The target is a small protein containing a DUF2622 domain. The binder is a nanobody (VHH), and its site spans two helical stretches of the target, nearby loops and a little of one strand.

Target sequence: MAQFVTRVELLNASSDDYEKLHGEMKKRFFERNISGDDGKTYTLPTATYSIDSSLPIEEVRNSAVSAAAETGKVAWVITSGSTLSWSLPIEQ

Starting nanobody: QVQLVETGGGLVQAGGSLRLSCVASGGTFRLESVGWFRQAPGKERDFVAGIIWSSGTTYYQDSVKGRFTISRDNAKNTVYLQMNSLKPEDTAVYYCKALWTPISNPNDWQTVWGRGTLVTVSS

In silico complex, binder last:
Amino acid sequence: MAQFVTRVELLNASSDDYEKLHGEMKKRFFERNISGDDGKTYTLPTATYSIDSSLPIEEVRNSAVSAAAETGKVAWVITSGSTLSWSLPIEQ
Amino acid sequence: QVQLVETGGGLVQAGGSLRLSCVASGGTFRLESVGWFRQAPGKERDFVAGIIWSSGTTYYQDSVKGRFTISRDNAKNTVYLQMNSLKPEDTAVYYCKALWTPISNPNDWQTVWGRGTLVTVSS
């Protein structure tokens, strides 16, 4: 079980395209927040998602690619399973 | 609100098969996606298989591909996990997790876990 962070950028996309993306990512159990070691939940930047999964990182990436494909837009996707440090607001 | 109940667990010999069911009930709702997870003793809860309700798209953990099949019965709000060629390593409590929305507020995305069903695979 690892924590992954995925950032998705849709090219030439509207806000409606990103709302579609958010829904498709949520259907695949991605979240738009991240839990810290302090037990608090933080808001991730635009189109940045976290997931706790035992899937290989390539399958996590592929799940995000599948979600982005539902928008019909060209997408750039990056997934990391590495240690993270952040400056983010606590989710309200 | 929505409750999930898993059934179909039990004791089976290695090489055998089981079919798990996850029934969603409670009010008026739409399922958006359902996943099966499993937790072996002393380990974290681990993703097994998932299905996206509207499209029927399925996806699987690598270790179960070709052996397990997730499916749904839309009319019964039920998801199945057909488990074939079972191995002792598949021994775990199996949970379903659903993402759902109330019919009255389709933007109110909710998640819920089932209580789990124990699967024991003996050698």

The target's helices present Gly23, Lys26, Lys27 and Arg28, along with Glu59, Ser63 and Ser66. Its loops supply Met1, Phe29, Glu31, Ser54, Leu55 and Pro56, and the strand adds Ser53. Numbering runs sequentially along each chain, without an antibody scheme. All structures and binding effects here are computed predictions, not laboratory measurements.

## Leu99

Does changing leucine 99 to asparagine in CDR3 make this nanobody a better binder?

Result: Yes, it is predicted to be far better. Leu99 rests against the target's Lys26 and Lys27, whereas Asn99 stays against Lys26 and hydrogen bonds to its backbone. A small amide plausibly suits backbone groups exposed near a helix end. In the framework, Phe37 and Phe47 gain contact with target Phe29, and Asp46 bonds to the backbone of target Ser54, while Gln61 leaves target Leu55. This variant becomes the running best.

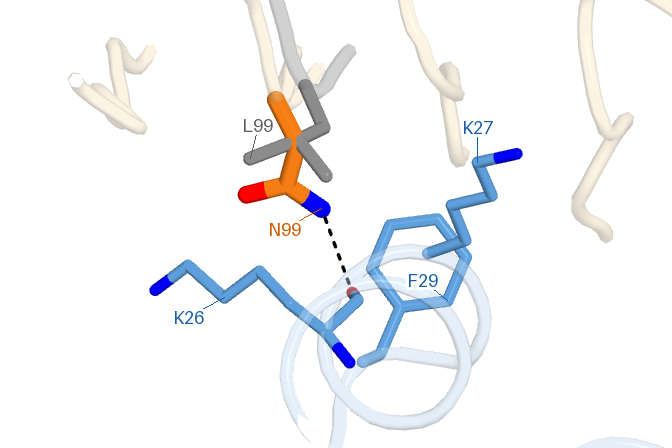
Leucine 99 to asparagine, with the old side chain gray, the new one orange, and target Lys26, Lys27 and Phe29 blue. Only one of the repeated predictions is pictured each time, with dashes for its possible hydrogen bonds; the text goes by what most predictions agree on, which may be fewer bonds.

## Asn99

Would the nanobody bind better or worse after changing asparagine 99 to glutamate?

Result: Far worse, the prediction says. An acid might seem suited to the target's lysines, but Glu99 loses the backbone bond to Lys26 and finds no lasting partner. The nanobody shifts, separating its Tyr59 from target Arg28 and its Asp62 from target Pro56 and Glu59.

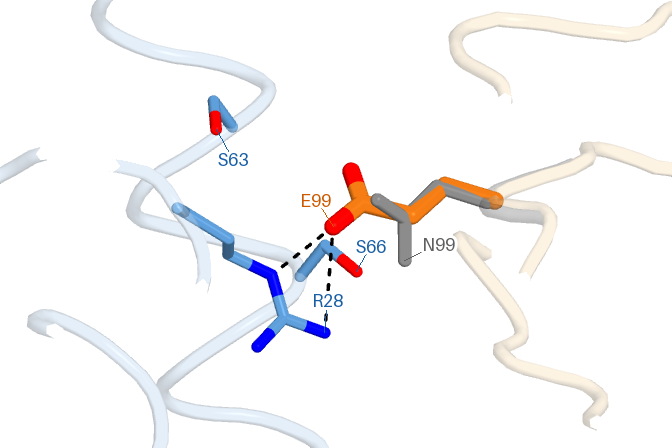
Asparagine 99 to glutamate, with the old binder laid onto the new pose and target Arg28, Ser63 and Ser66.

## Ile52 and Asn99

Do isoleucine 52 to valine and asparagine 99 to glutamine together raise binding?

Result: They don't; predicted binding falls sharply. In the running best, Ile52 in CDR2 leans on target Arg28 and Asn99 bonds to target Lys26. The variant cannot be placed reliably. Valine's shorter reach or glutamine's extra length could be responsible.

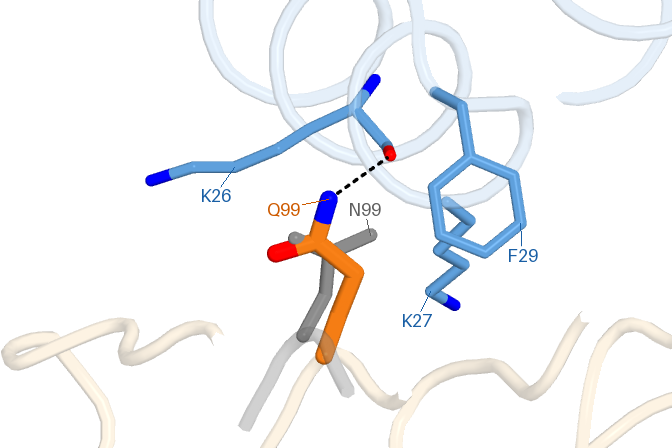
Asparagine 99 to glutamine, beside target Lys26, Lys27 and Phe29.

## Gly35 and Gly50

Are glycine 35 to aspartate and glycine 50 to glutamate favorable for binding?

Result: No, the pair is predicted to be very unfavorable. These glycines, in CDR1 and CDR2, just graze target Phe29, and the variant has no dependable binding pose. There may be little room for charged side chains beside that ring.

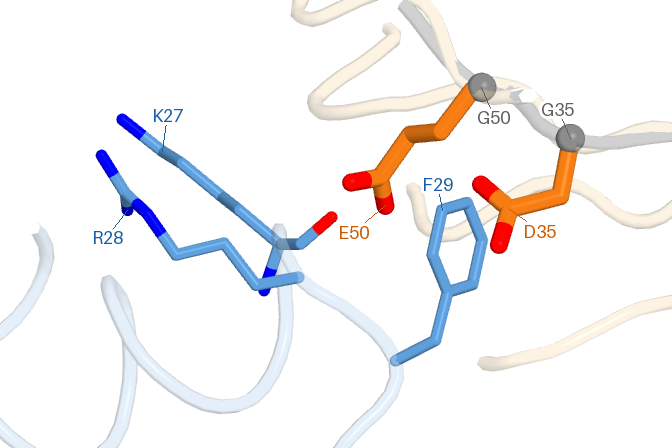
Glycine 35 to aspartate and glycine 50 to glutamate, overlaid on the earlier pose with target Lys27, Arg28 and Phe29.

## Ser33 and Tyr59

Do serine 33 to tyrosine and tyrosine 59 to asparagine make a better binder?

Result: No, a far worse one is predicted. Ser33 in CDR1 sits against target Lys27 and hydrogen bonds to its backbone, while Tyr59 in CDR2 bonds to target Arg28. No convincing complex emerges after the substitutions. A ring at 33 may crowd the helix, though its effect is not isolated.

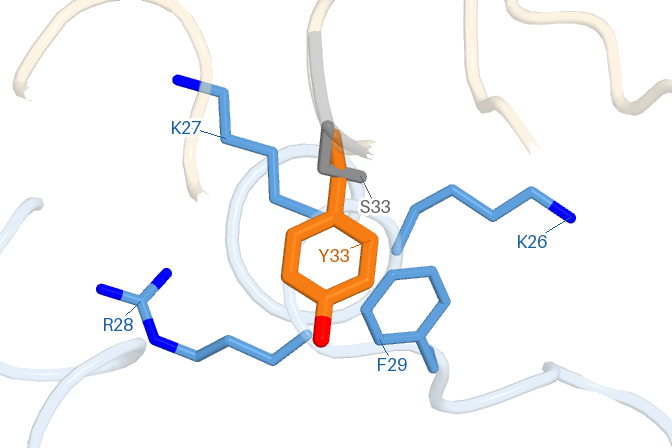
Serine 33 to tyrosine, overlaid on the earlier pose with target Lys26, Lys27, Arg28 and Phe29.

## Val34 and Asn99

Would binding be better or worse after valine 34 to proline and asparagine 99 to valine?

Result: Much worse, as modelled. Val34 in CDR1 only brushes target Phe29, but proline could distort the nanobody's backbone. Valine at 99 lacks an amide to bond with target Lys26. The new contacts are too uncertain to tell which matters.

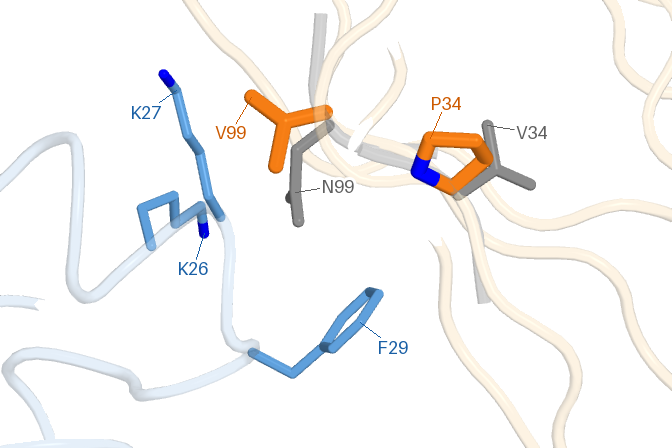
Valine 34 to proline and asparagine 99 to valine, overlaid on the earlier pose with target Lys26, Lys27 and Phe29.

## Trp109

Does tryptophan 109 to glutamate raise binding?

Result: It doesn't; it greatly lowers predicted binding. Trp109 in CDR3 lies across target Gly23, Lys26 and Lys27, and with glutamate the nanobody finds no clear placement. This patch seems to need a broad surface over the glycine and the lysines' hydrocarbon stems more than an opposite charge.

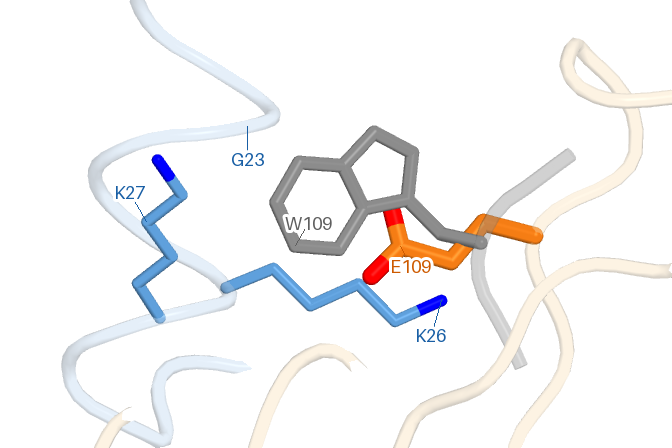
Tryptophan 109 to glutamate, beside target Gly23, Lys26 and Lys27.

## Tyr59 and Thr111

Could you say whether tyrosine 59 to asparagine with threonine 111 to leucine is favorable?

Result: It is predicted to be unfavorable. Tyr59's hydrogen bond to target Arg28 goes, as does the bond from Thr111 in CDR3 to target Lys26. The replacements merely skim target Leu55 and Glu31, respectively, and the nanobody's Lys97 loses its salt bridge to that glutamate.

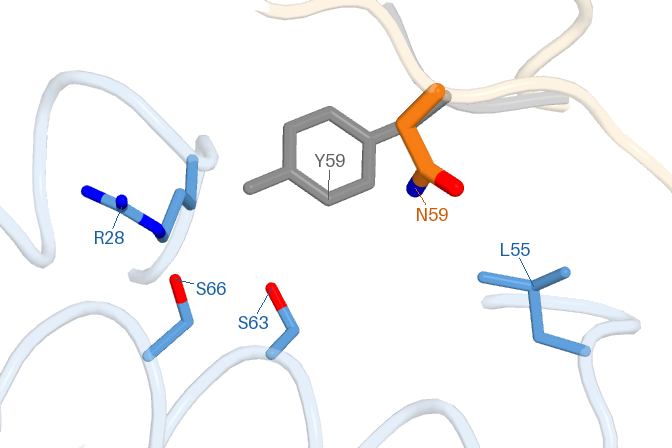
Tyrosine 59 to asparagine, with target Arg28, Leu55, Ser63 and Ser66.

## Thr111

Does threonine 111 to alanine make a better binder?

Result: No, predicted binding is about the same. Alanine gives up the hydrogen bond to target Lys26 and hardly reaches it, so that bond appears dispensable. The previous loss more likely comes from removing Tyr59 or adding leucine's bulk. The running best keeps Thr111.

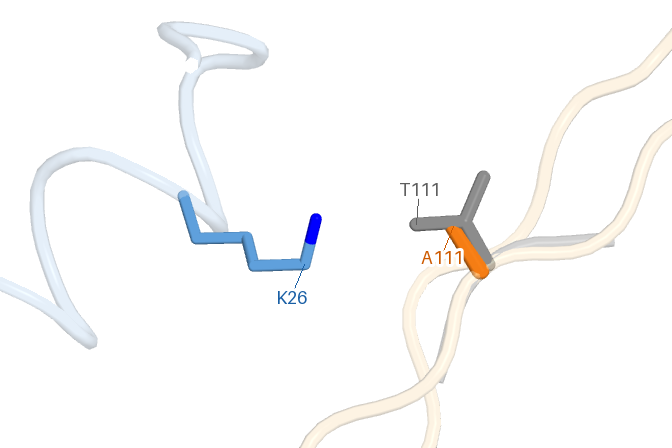
Threonine 111 to alanine, beside target Lys26.

## Gly35 and Ser54

Would the nanobody bind better or worse after changing its glycine 35 to glutamate and serine 54 to arginine?

Result: Far worse, by prediction. The original residues lightly touch target Phe29 and Lys27, respectively, and the variant's pose is unresolved. Glutamate might crowd the ring, or arginine in CDR2 might repel the lysine.

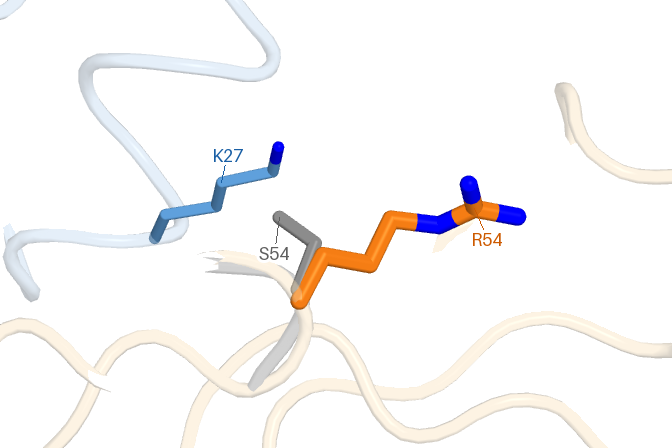
Serine 54 to arginine, overlaid on the earlier pose with target Lys27.

## Ser33 and Gly50

Do serine 33 to histidine and glycine 50 to aspartate raise binding?

Result: They don't; computed binding drops steeply. Histidine replaces the serine that bonds to target Lys27, and aspartate adds charge where glycine borders target Phe29. Both spots may be cramped, but there is no trustworthy pose to confirm it.

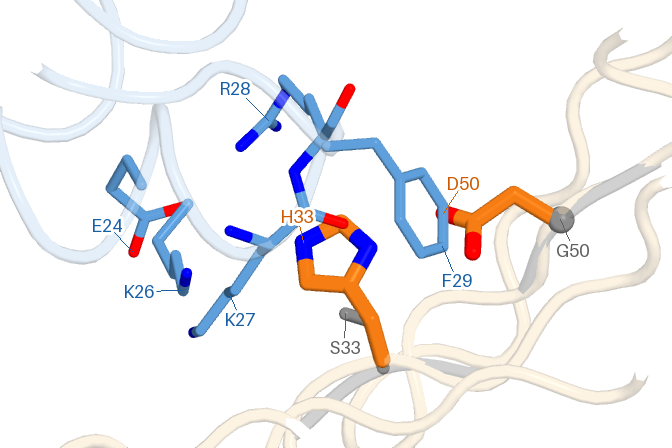
Serine 33 to histidine and glycine 50 to aspartate, overlaid on the earlier pose with target residues including Lys27 and Phe29.

## Ser33 and Tyr59 again

Are serine 33 to threonine and tyrosine 59 to arginine favorable substitutions?

Result: No, together they are modelled as highly unfavorable. Threonine keeps a hydroxyl but adds a methyl near target Lys27, while arginine puts a like charge where tyrosine bonds to target Arg28. Either could explain why no credible pose emerges.

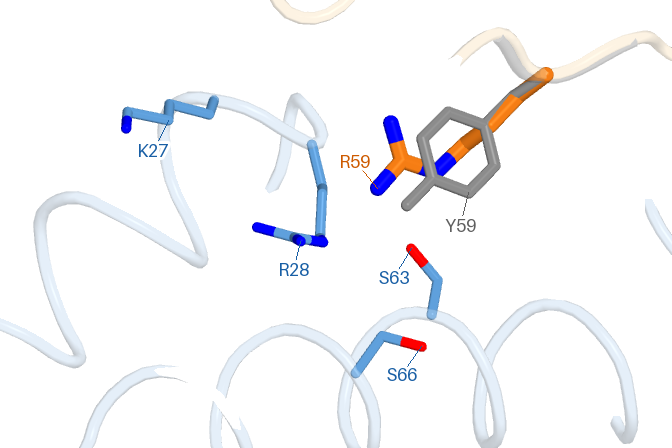
Tyrosine 59 to arginine, overlaid on the earlier pose with target Lys27, Arg28, Ser63 and Ser66.

## Ile52

Does isoleucine 52 to leucine make a better binder?

Result: No, a worse one is expected. Isoleucine contacts target Arg28, and leucine reaches both Arg28 and Lys27. The contacts do not explain the loss, though isoleucine's branching may fit better.

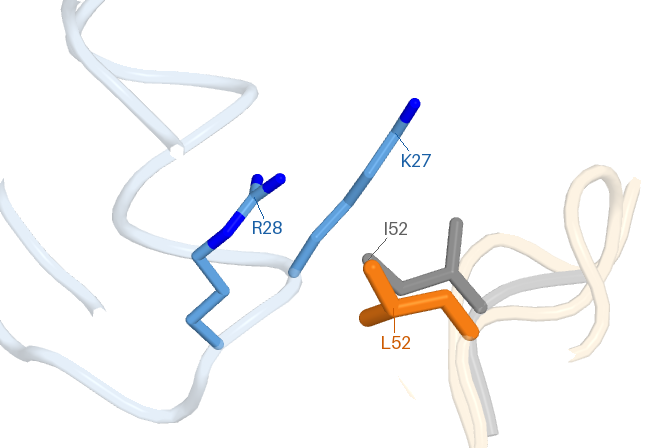
Isoleucine 52 to leucine, beside target Lys27 and Arg28.

## Ser54 and Asn107

Would the nanobody bind better or worse after changing its serine 54 to aspartate and asparagine 107 to arginine?

Result: Better, according to the prediction. Ser54 grazes target Lys27, Asn107 in CDR3 has no stable partner, and neither replacement makes a persistent target contact. Asp54 might feel a longer-range attraction to the basic helix, but the contacts offer no explanation and neither substitution can be credited alone. Both join Asn99 in the running best.

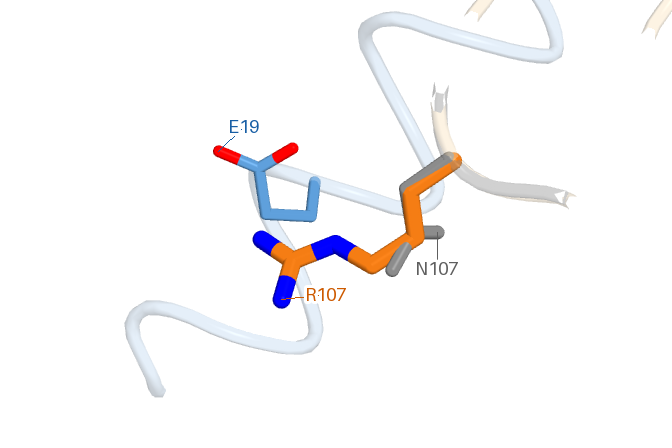
Asparagine 107 to arginine, with target Glu19.

## Lys97 and Arg107

Do lysine 97 to tryptophan and arginine 107 to lysine raise binding?

Result: They don't; predicted binding is far lower. Lys97 in CDR3 lies against target Phe29 and forms a salt bridge with target Glu31, whereas Arg107 has no steady partner. Replacing Lys97 is thus the likelier cause, although the variant's own contacts are uncertain.

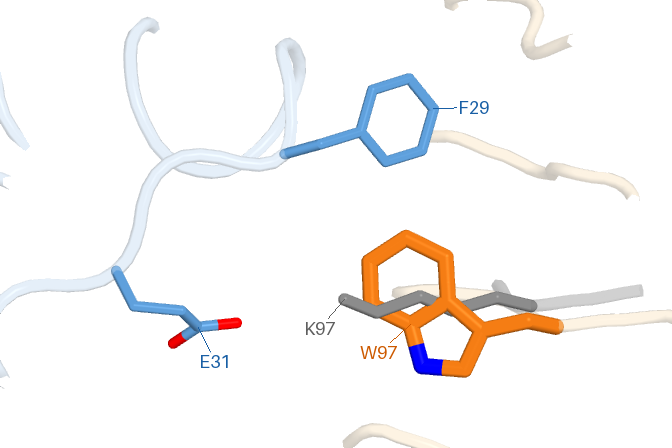
Lysine 97 to tryptophan, beside target Phe29 and Glu31.

## Asn99 and Thr111

Could you say whether asparagine 99 to aspartate with threonine 111 to arginine is favorable?

Result: It is computed to be strongly unfavorable. Both original residues hydrogen bond to target Lys26, and the variant has no well-defined pose. Aspartate keeps asparagine's size but cannot donate to a backbone carbonyl, and arginine may repel the lysine.

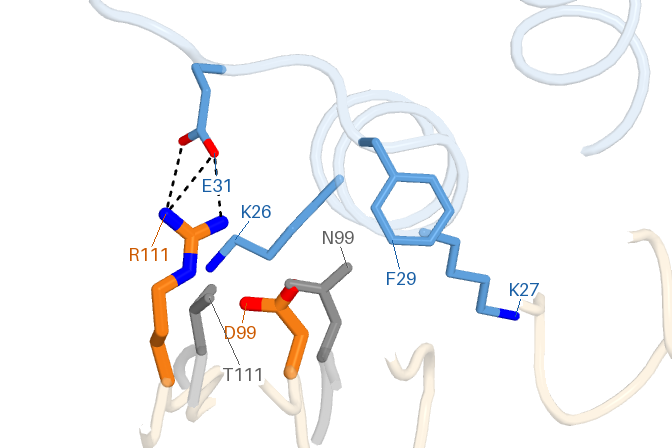
Asparagine 99 to aspartate and threonine 111 to arginine, with target Lys26, Lys27, Phe29 and Glu31.

## Val34 and Trp109

Do valine 34 to tryptophan and tryptophan 109 to phenylalanine make a better binder?

Result: No, a much worse one is predicted. Position 34 still brushes target Phe29, and Phe109 still covers target Gly23, Lys26 and Lys27. Framework Gln61 meets target Ser54, while Glu44 leaves target Met1. These modest differences hardly explain the drop, which might reflect strain around Trp34 or the smaller ring at 109.

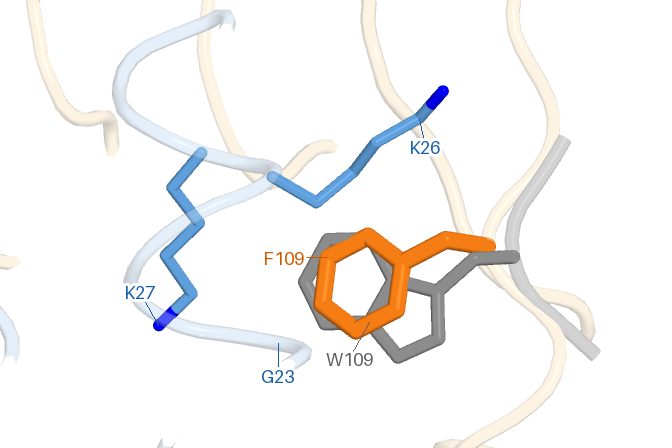
Tryptophan 109 to phenylalanine, beside target Gly23, Lys26 and Lys27.

## Trp109 again

Would binding be better or worse after tryptophan 109 to leucine?

Result: Worse, as modelled. Leucine keeps contact with target Gly23 and Lys26 but loses Lys27. The nanobody's Tyr59 and Gln61 pick up target Ser63 and Ser54, and its Glu44 loses target Met1. A smaller hydrophobic side chain apparently does only part of tryptophan's job.

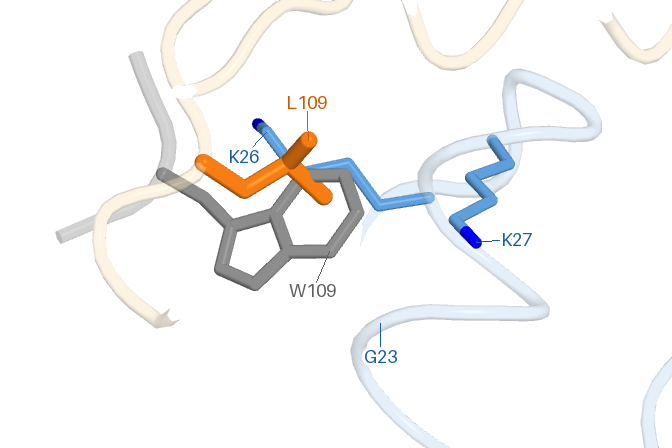
Tryptophan 109 to leucine, beside target Gly23, Lys26 and Lys27.

## What this target wants

The overall best design carries leucine 99 to asparagine, serine 54 to aspartate and asparagine 107 to arginine. It is predicted to bind far better than the start, with a confidently modelled interface.

Final nanobody: QVQLVETGGGLVQAGGSLRLSCVASGGTFRLESVGWFRQAPGKERDFVAGIIWDSGTTYYQDSVKGRFTISRDNAKNTVYLQMNSLKPEDTAVYYCKANWTPISNPRDWQTVWGRGTLVTVSS

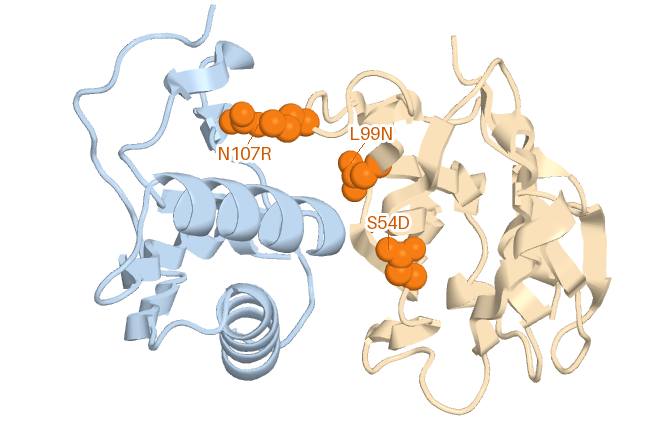
The final complex, with the target pale blue, the binder pale orange and the side chains that differ from the start as orange spheres.

Along the target's basic helix, the predictions favor small polar side chains that reach the backbone: Asn99 for Lys26 and probably Ser33 for Lys27, although Ser33 is never changed alone. They also favor a broad Trp109 over the helix, with Ile52 and probably Tyr59 beside target Arg28.

Around target Phe29, the favored design uses Phe37, Phe47 and Lys97, which also pairs with target Glu31, and keeps glycines at 35 and 50. Its framework extends the interface, with Asp46 bonding to target Ser54 and Lys65 pairing with target Glu59. The nanobody's Asp54 and Arg107 are favored as a pair, and position 111 tolerates alanine.

The predictions argue against glutamate at 99 or 109, however inviting the target's lysines look. Less directly, through paired substitutions, they also discourage bulk at 33 or 34, acids beside target Phe29, and arginines facing the basic helix.